The starting design is an antibody Fv that lies across the strands and adjoining loops of a DUF3224 domain-containing protein, with CDR-H3 at the centre of the contact. All structures and changes in binding described here are computed rather than measured.

Target sequence: MDTTETITARFEVTGWDPEPLAGLDGDWVGAIVMRKRYTEGLVGESVAHFVSSGTEEGGRGYLAAERVTGALPDGRNGSFTVHHGALQHPDDPSAFGYIVPGTGTGDFAAFRGEARILHDERGPFFVLSLAG

Starting design: VH: QVQLKQSGPGLVQPSQSLSITCTVSGFSLTDYAIHWVRQSPGKGLEWLGLIMPDNITFYSPAFISRLSISEDNSKSQVFFKMNSLQADDTAIYFCARHDAYFFLIGLDYWGQGTSVTVSS VL: DIVMTQSQKFMSTTVGDRVSITCKASQNVYTFVAWYQQKPGQSPKLLIYSASNRYTGVPDRFTGSGSGTDFTLTISNMQSEDLADYFCQQSKTSKDHTFGGGTKLEIK

A model of the two together, with the target as the first chain:
Amino acid sequence: MDTTETITARFEVTGWDPEPLAGLDGDWVGAIVMRKRYTEGLVGESVAHFVSSGTEEGGRGYLAAERVTGALPDGRNGSFTVHHGALQHPDDPSAFGYIVPGTGTGDFAAFRGEARILHDERGPFFVLSLAG
Amino acid sequence: QVQLKQSGPGLVQPSQSLSITCTVSGFSLTDYAIHWVRQSPGKGLEWLGLIMPDNITFYSPAFISRLSISEDNSKSQVFFKMNSLQADDTAIYFCARHDAYFFLIGLDYWGQGTSVTVSS
Amino acid sequence: DIVMTQSQKFMSTTVGDRVSITCKASQNVYTFVAWYQQKPGQSPKLLIYSASNRYTGVPDRFTGSGSGTDFTLTISNMQSEDLADYFCQQSKTSKDHTFGGGTKLEIK
Repeated sequence: MDTTETITARFEVTGWDPEPLAGLDGDWVGAIVMRKRYTEGLVGESVAHFVSSGTEEGGRGYLAAERVTGALPDGRNGSFTVHHGALQHPDDPSAFGYIVPGTGTGDFAAFRGEARILHDERGPFFVLSLAG
Repeated sequence: QVQLKQSGPGLVQPSQSLSITCTVSGFSLTDYAIHWVRQSPGKGLEWLGLIMPDNITFYSPAFISRLSISEDNSKSQVFFKMNSLQADDTAIYFCARHDAYFFLIGLDYWGQGTSVTVSS
Repeated sequence: DIVMTQSQKFMSTTVGDRVSITCKASQNVYTFVAWYQQKPGQSPKLLIYSASNRYTGVPDRFTGSGSGTDFTLTISNMQSEDLADYFCQQSKTSKDHTFGGGTKLEIK
């Protein structure tokens, strides 16, 4: 049952730009375009569209759609789309992510499975758990 | 209670480096960015740069060649370092917080400021 | 790169007056503008964010308006404690968070 391939992809954020949201009434949500450079485990780049919510009293969370393009050390290359999000709440620090099936190109055409952002002393990285 | 407390030298020799520590309490650096802003009589308020959660940094183009910002989350501290100071870098230097999730809110809490004089 | 211009460096006023402070951006910043108040010897304090939203605890005599390139901070029924410097700031991009030059309110 250990047929799942795992890819660990370290990234740096290279852009973080707010965008207006049409039809927004109030201040409960904001949109940003985040750009990343993948430096280790997958070499490439991505553009992520975030919607992020918070209040002065607390409550924080985001949803994102991210398009990753790059190459693996073994020579495979292509692109794929990840949906991911997280809650930043002291009592419920939940997170989720997955590769959207059918969005892969090139050598990543069959990519699907879980995508998690984890952190260590060096910063953030994706762990992609590919379903076989 | 949200606090940003600044420390660092008040007098700096020309060509030397400026280091300021911003120690935060009442909030977590995993949720908030820290901006650095200086104020001088001739130039008013100048944005210098910021550090976001996960050590993501952005610098003003005017300062990028001599400025570095880093953090130590375990100590709730942000470190500001600027190299090659000259007389026109004389200013009050502030750290200020910015919600990384409710990012439209602006800079809602500021440190007390560090007055820096670059003597000739 | 984005220049924020406050064309009035000084404004004379009296208690009870309505005062409007303007700020012009060199390019479209949508509504990503904040206003700050600063009194002598103090750090700036946030008044308005997203062009028109009042920060918690700010009196309702402070009103922000505008979008695109033209922004206004209005103080209705001016109080003596409102004598201060006022700064606009844009936050359109992560690499450029520029402030206006400031407007000082003074007693007439």

Binder residues are marked HC (heavy chain) or LC (light chain) and numbered sequentially along each chain; unmarked residues belong to the target. HC Phe103 rests between Trp16, Pro18 and Ile32, HC Asp99 pairs with Arg60, and the light chain follows the stretch from Trp16 to Pro20. Each mutant derives from the template, the best design so far.

HC H98S/L104I/I105L alters CDR-H3, where HC His98 has no stable contact, HC Leu104 grazes Val29 and Gly30, and HC Ile105 lies against Glu56. When binding is modelled, the result is a large loss relative to the template. HC Ile104 reaches Pro18, but neither HC Ser98 nor HC Leu105 engages the target, and HC Tyr101 loses its backbone hydrogen bond to Ser52. The replacements may shift the whole loop.

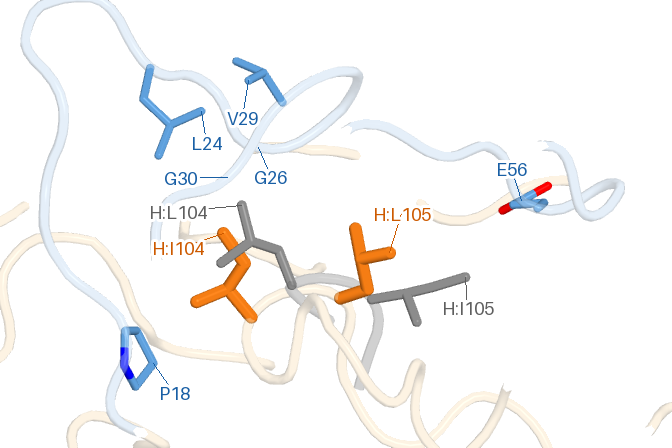
HC L104I/I105L beside target Pro18, Val29, Gly30 and Glu56, with old side chains gray, new ones orange and target residues blue. Here and below, any dashes link polar atoms that lie close in one sampled model; a bond that most other predictions lack is treated as absent in the text.

In HC I56A/F102I with LC Y30S, the outgoing HC Ile56 touches Val13, HC Phe102 covers Asp27, Gly54 and Thr55, and LC Tyr30 meets Pro20. According to the prediction, these replacements make the binder much worse at holding the target. HC Ile102 settles on Ser53 and Gly54, while the other shortened side chains only brush their partners. Thinner packing at several sites is the likely cost.

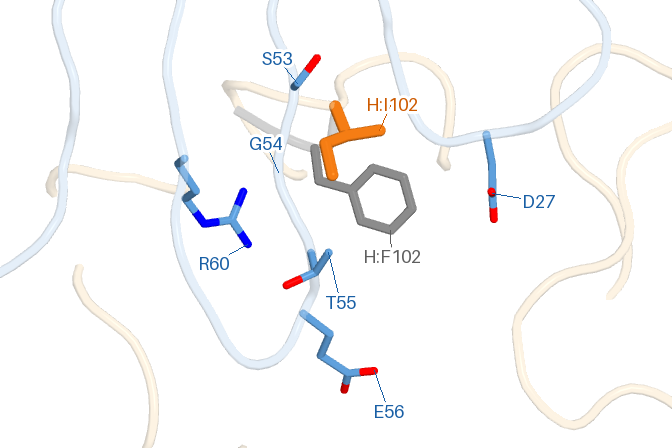
HC F102I with target Asp27, Ser53, Gly54 and Thr55.

HC F58W/F103Y enlarges two rings: HC Phe58, lying along Thr14 to Trp16, and HC Phe103, surrounded by Trp16, Pro18, Gly30 to Ile32 and Ser52. This mutant is predicted to perform far worse than the template. HC Trp58 keeps only Thr14, and HC Tyr103 only Pro18 and Ile32. Both leave Trp16, suggesting that the larger rings fit poorly around it.

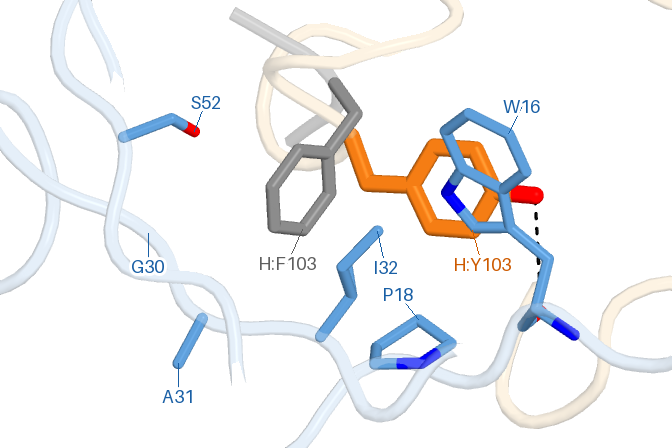
HC F103Y with target Trp16, Pro18 and Ile32.

HC Y101Q with LC K95H replaces a ring lying against Arg60, Gly61 and Gln88, and a lysine that skims Thr14. Modelling of binding shows a loss relative to the template. HC Gln101 retains Arg60 and hydrogen-bonds to Gln88 but leaves Gly61, and LC His95 makes no lasting contact. A flexible amide probably covers this surface less well than a flat ring.

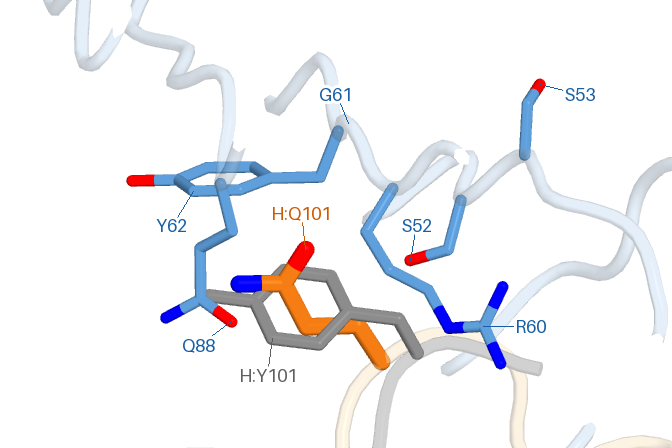
HC Y101Q with target Arg60, Gly61 and Gln88.

HC L104I with LC N53D changes two marginal contacts, the leucine's with Val29 and Gly30 and the asparagine's with Asp27. The prediction is that the pair weakens the binder's hold. HC Ile104 now meets Asp27, while LC Tyr49 loses its packing there. LC Asp53 stays near that carboxylate, so charge repulsion may contribute, as may a β-branched residue in CDR-H3.

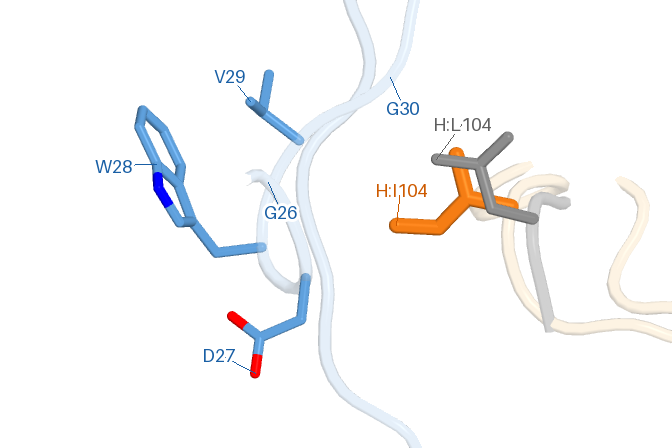
HC L104I with target Asp27, Val29 and Gly30.

HC Y101F with LC T93S removes the hydroxyl from the ring on Arg60, Gly61 and Gln88, and trims a threonine at the fringe of Trp16 and Asp17. Against the target, this mutant is expected to perform better, and it becomes the template. HC Phe101 preserves the tyrosine's contacts, and LC Ser93 only grazes Asp17. Nearby, LC Lys92 gains a hydrogen bond to the Pro18 backbone and a salt bridge with Glu19. The hydroxyl appears dispensable, and the benefit may be indirect.

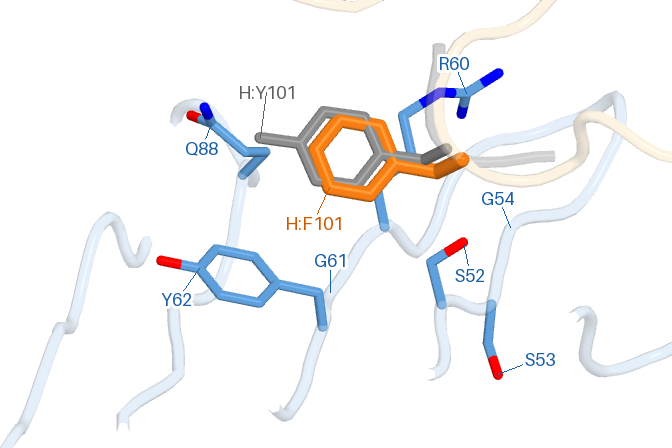
HC Y101F with target Ser52, Arg60, Gly61 and Gln88.

HC M52I/F102R/F103P replaces the methionine on Trp16, the ring over Asp27, Gly54 and Thr55, and the ring between Trp16, Pro18 and Ile32. Computed binding shows a gain over the template, and all three replacements are carried forward. HC Ile52 keeps Trp16, and HC Pro103 keeps Pro18 and Ile32. HC Arg102 hydrogen-bonds to the Asp27 backbone, lies on Trp28 and Thr55, and forms a salt bridge with Glu56, which HC Arg97 now also engages. This charge pairing plausibly outweighs the closeness of HC Arg102 to Arg60, and proline may stiffen the loop.

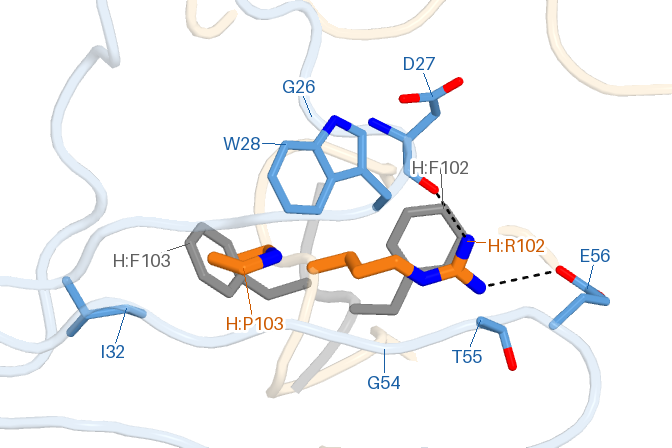
HC F102R/F103P with target Asp27, Trp28, Ile32 and Glu56.

HC D31Y/F101L exchanges an aspartate now salt-bridged to Arg60 and the ring spanning Ser52, Arg60, Gly61 and Gln88. According to the prediction, the binder becomes far worse at holding the target. HC Tyr31 contacts Arg60 and Gln88 but offers no charge, and HC Leu101 loses Gly61 and Gln88. Both the acid and the aromatic face probably matter here.

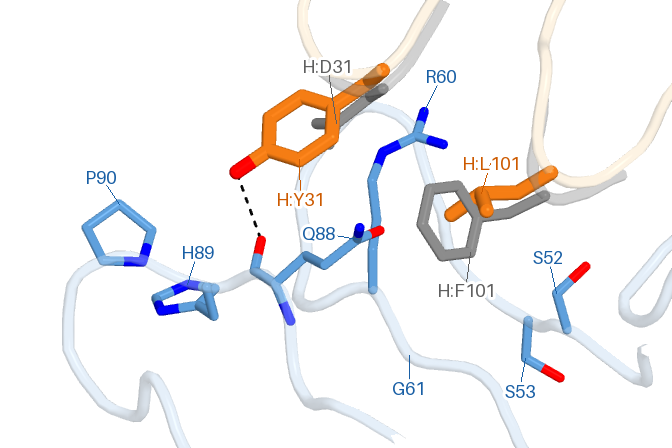
HC D31Y/F101L with target Ser52, Arg60, Gly61 and Gln88.

HC I52V with LC Y49H shortens a side chain on Trp16 and changes a framework tyrosine that now only skirts Asp25 and Asp27. In the model, this mutant performs worse than the template. Both new residues keep their predecessors' contacts, although LC Asn53 no longer rests on Asp25. The contacts do not clearly explain the result.

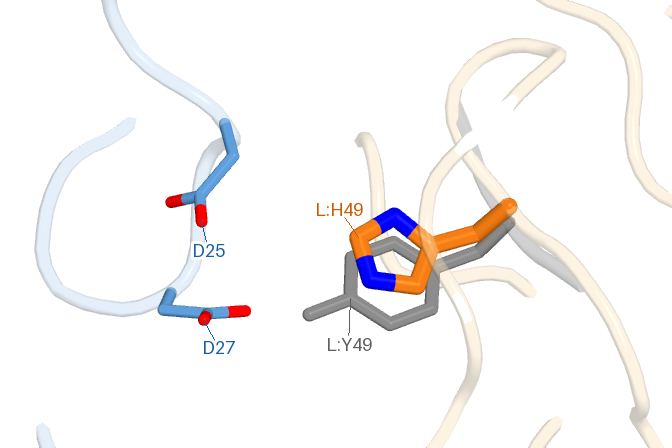
LC Y49H with target Asp25 and Asp27.

HC F101Y/R102F restores two starting residues, replacing the ring on Arg60 and Gly61 and the arginine linking Asp27 and Glu56. When binding is computed, the result is a large loss relative to the template. HC Tyr101 hydrogen-bonds to Gln88 but leaves Gly61, and HC Phe102 lies over Trp28 to Gly30 and Ser53. The arginine's salt bridge disappears, as does that between HC Asp31 and Arg60, and the added packing apparently cannot compensate.

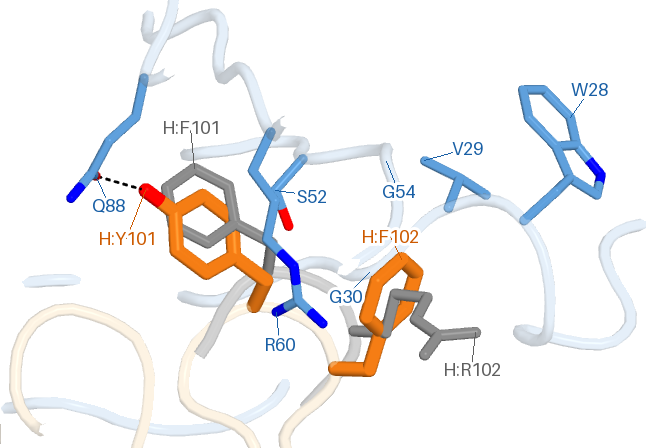
HC F101Y/R102F with target Trp28, Val29, Arg60 and Gln88.

HC D31E/Y32R alters two partners of Arg60, the salt-bridging aspartate and a tyrosine that packs against it and hydrogen-bonds to it. By the prediction, the binder holds the target less well. HC Glu31 keeps the salt bridge, while HC Arg32 pairs with Glu56 but sits close to Arg60. Trading a favourable neighbour of Arg60 for a like charge may cost more than the new pair returns.

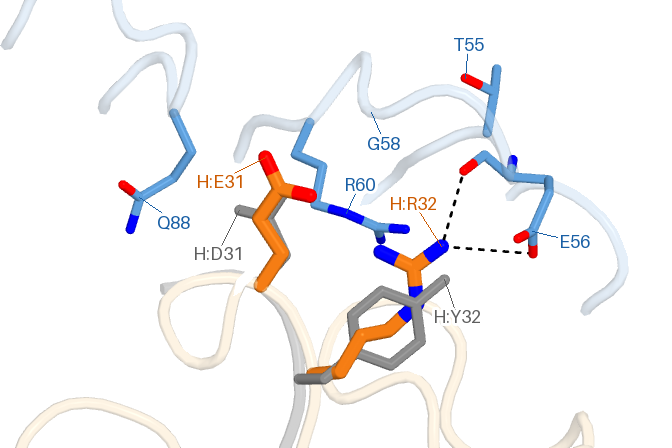
HC D31E/Y32R with target Glu56 and Arg60.

HC L104Y with LC Y30T replaces a leucine that now just reaches Pro18 and a tyrosine left without a stable contact. Against the target, this mutant is predicted to outperform the template, and it takes its place. HC Tyr104 fits among Pro18, Glu19, Gly26 and Gly30 and hydrogen-bonds to the backbones of Glu19, Leu21 and Ala31. LC Thr30 merely brushes Pro20. The new tyrosine, combining packing with polar anchoring, is the likelier contributor, although it is not tested alone.

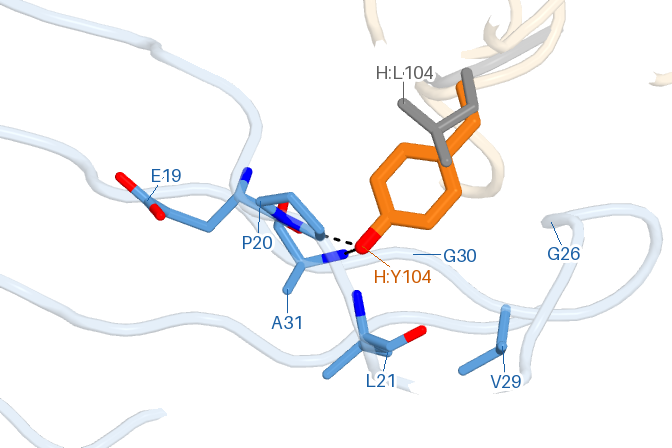
HC L104Y with target Glu19, Leu21, Gly26 and Ala31.

HC R97Y/D99W puts aromatics in place of the residues salt-bridged to Glu56 and Arg60, respectively. Modelled binding falls far below that of the template. HC Tyr97 finds no steady partner, and HC Trp99 lies on Ser53, Gly54 and Arg60 while HC Phe101 loses Arg60 and Gly61. The likely causes are the missing charge pairs and crowding by the indole.

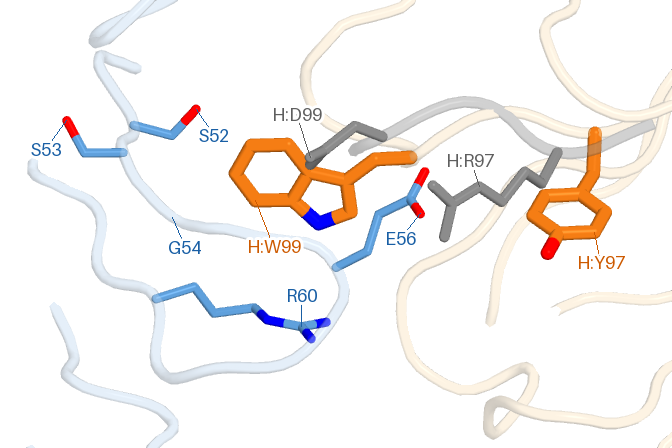
HC R97Y/D99W with target Ser53, Gly54, Glu56 and Arg60.

HC I56W/P103W with LC N53R enlarges the isoleucine on Val13, the proline on Gly30 and Ile32, and the asparagine bonded to the Asp25 backbone. According to the prediction, the binder becomes worse at holding the target. HC Trp56 adds Glu12 and Pro124, and LC Arg53 pairs with Asp27. However, HC Trp103 moves to Trp16 and Pro18, and HC Tyr32 releases Arg60. The extra bulk may unseat established contacts even as it creates others.

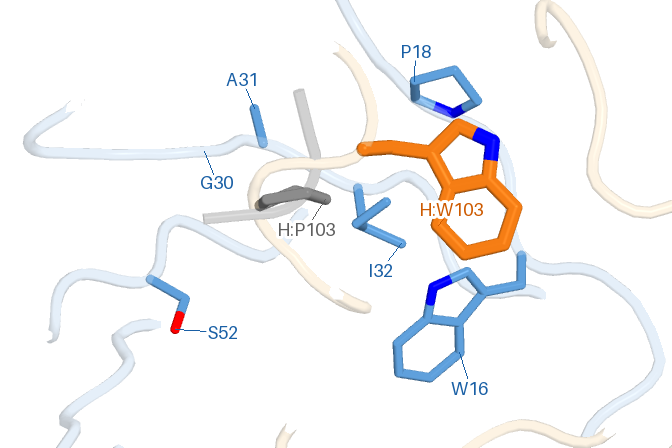
HC P103W with target Trp16, Pro18, Gly30 and Ile32.

The best design overall carries HC M52I/Y101F/F102R/F103P/L104Y and LC Y30T/T93S. Its interface is confidently modelled, and it is predicted to bind far better than the starting design.

Final design: VH: QVQLKQSGPGLVQPSQSLSITCTVSGFSLTDYAIHWVRQSPGKGLEWLGLIIPDNITFYSPAFISRLSISEDNSKSQVFFKMNSLQADDTAIYFCARHDAFRPYIGLDYWGQGTSVTVSS VL: DIVMTQSQKFMSTTVGDRVSITCKASQNVTTFVAWYQQKPGQSPKLLIYSASNRYTGVPDRFTGSGSGTDFTLTISNMQSEDLADYFCQQSKSSKDHTFGGGTKLEIK

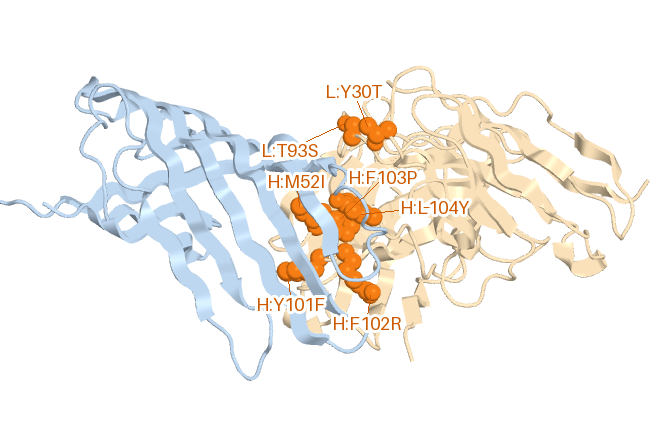
The whole final complex, with the target pale blue, the binder pale orange and side chains that differ from the start as orange spheres.

Because every mutant combines replacements, preferences at single positions remain inferences. Around Arg60, the predictions favour acids at HC 31 and HC 99, tyrosine at HC 32 and phenylalanine at HC 101, with arginines at HC 97 and HC 102 addressing nearby Glu56. On the strands bearing Val13, Trp16 and Ile32, they favour moderately sized hydrophobic residues: isoleucines at HC 52 and HC 56, phenylalanine at HC 58 and a compact proline at HC 103. Along Trp16 to Leu21, they favour tyrosine at HC 104, which can both pack and bond to exposed backbone, supported by LC Phe32, LC Lys92 and LC Ser94. They disfavour combinations that break the salt bridges, put a positive charge at HC 32 or an acid beside Asp27, remove the ring at HC 101, introduce isoleucine at HC 104, or place bulkier aromatics around Trp16.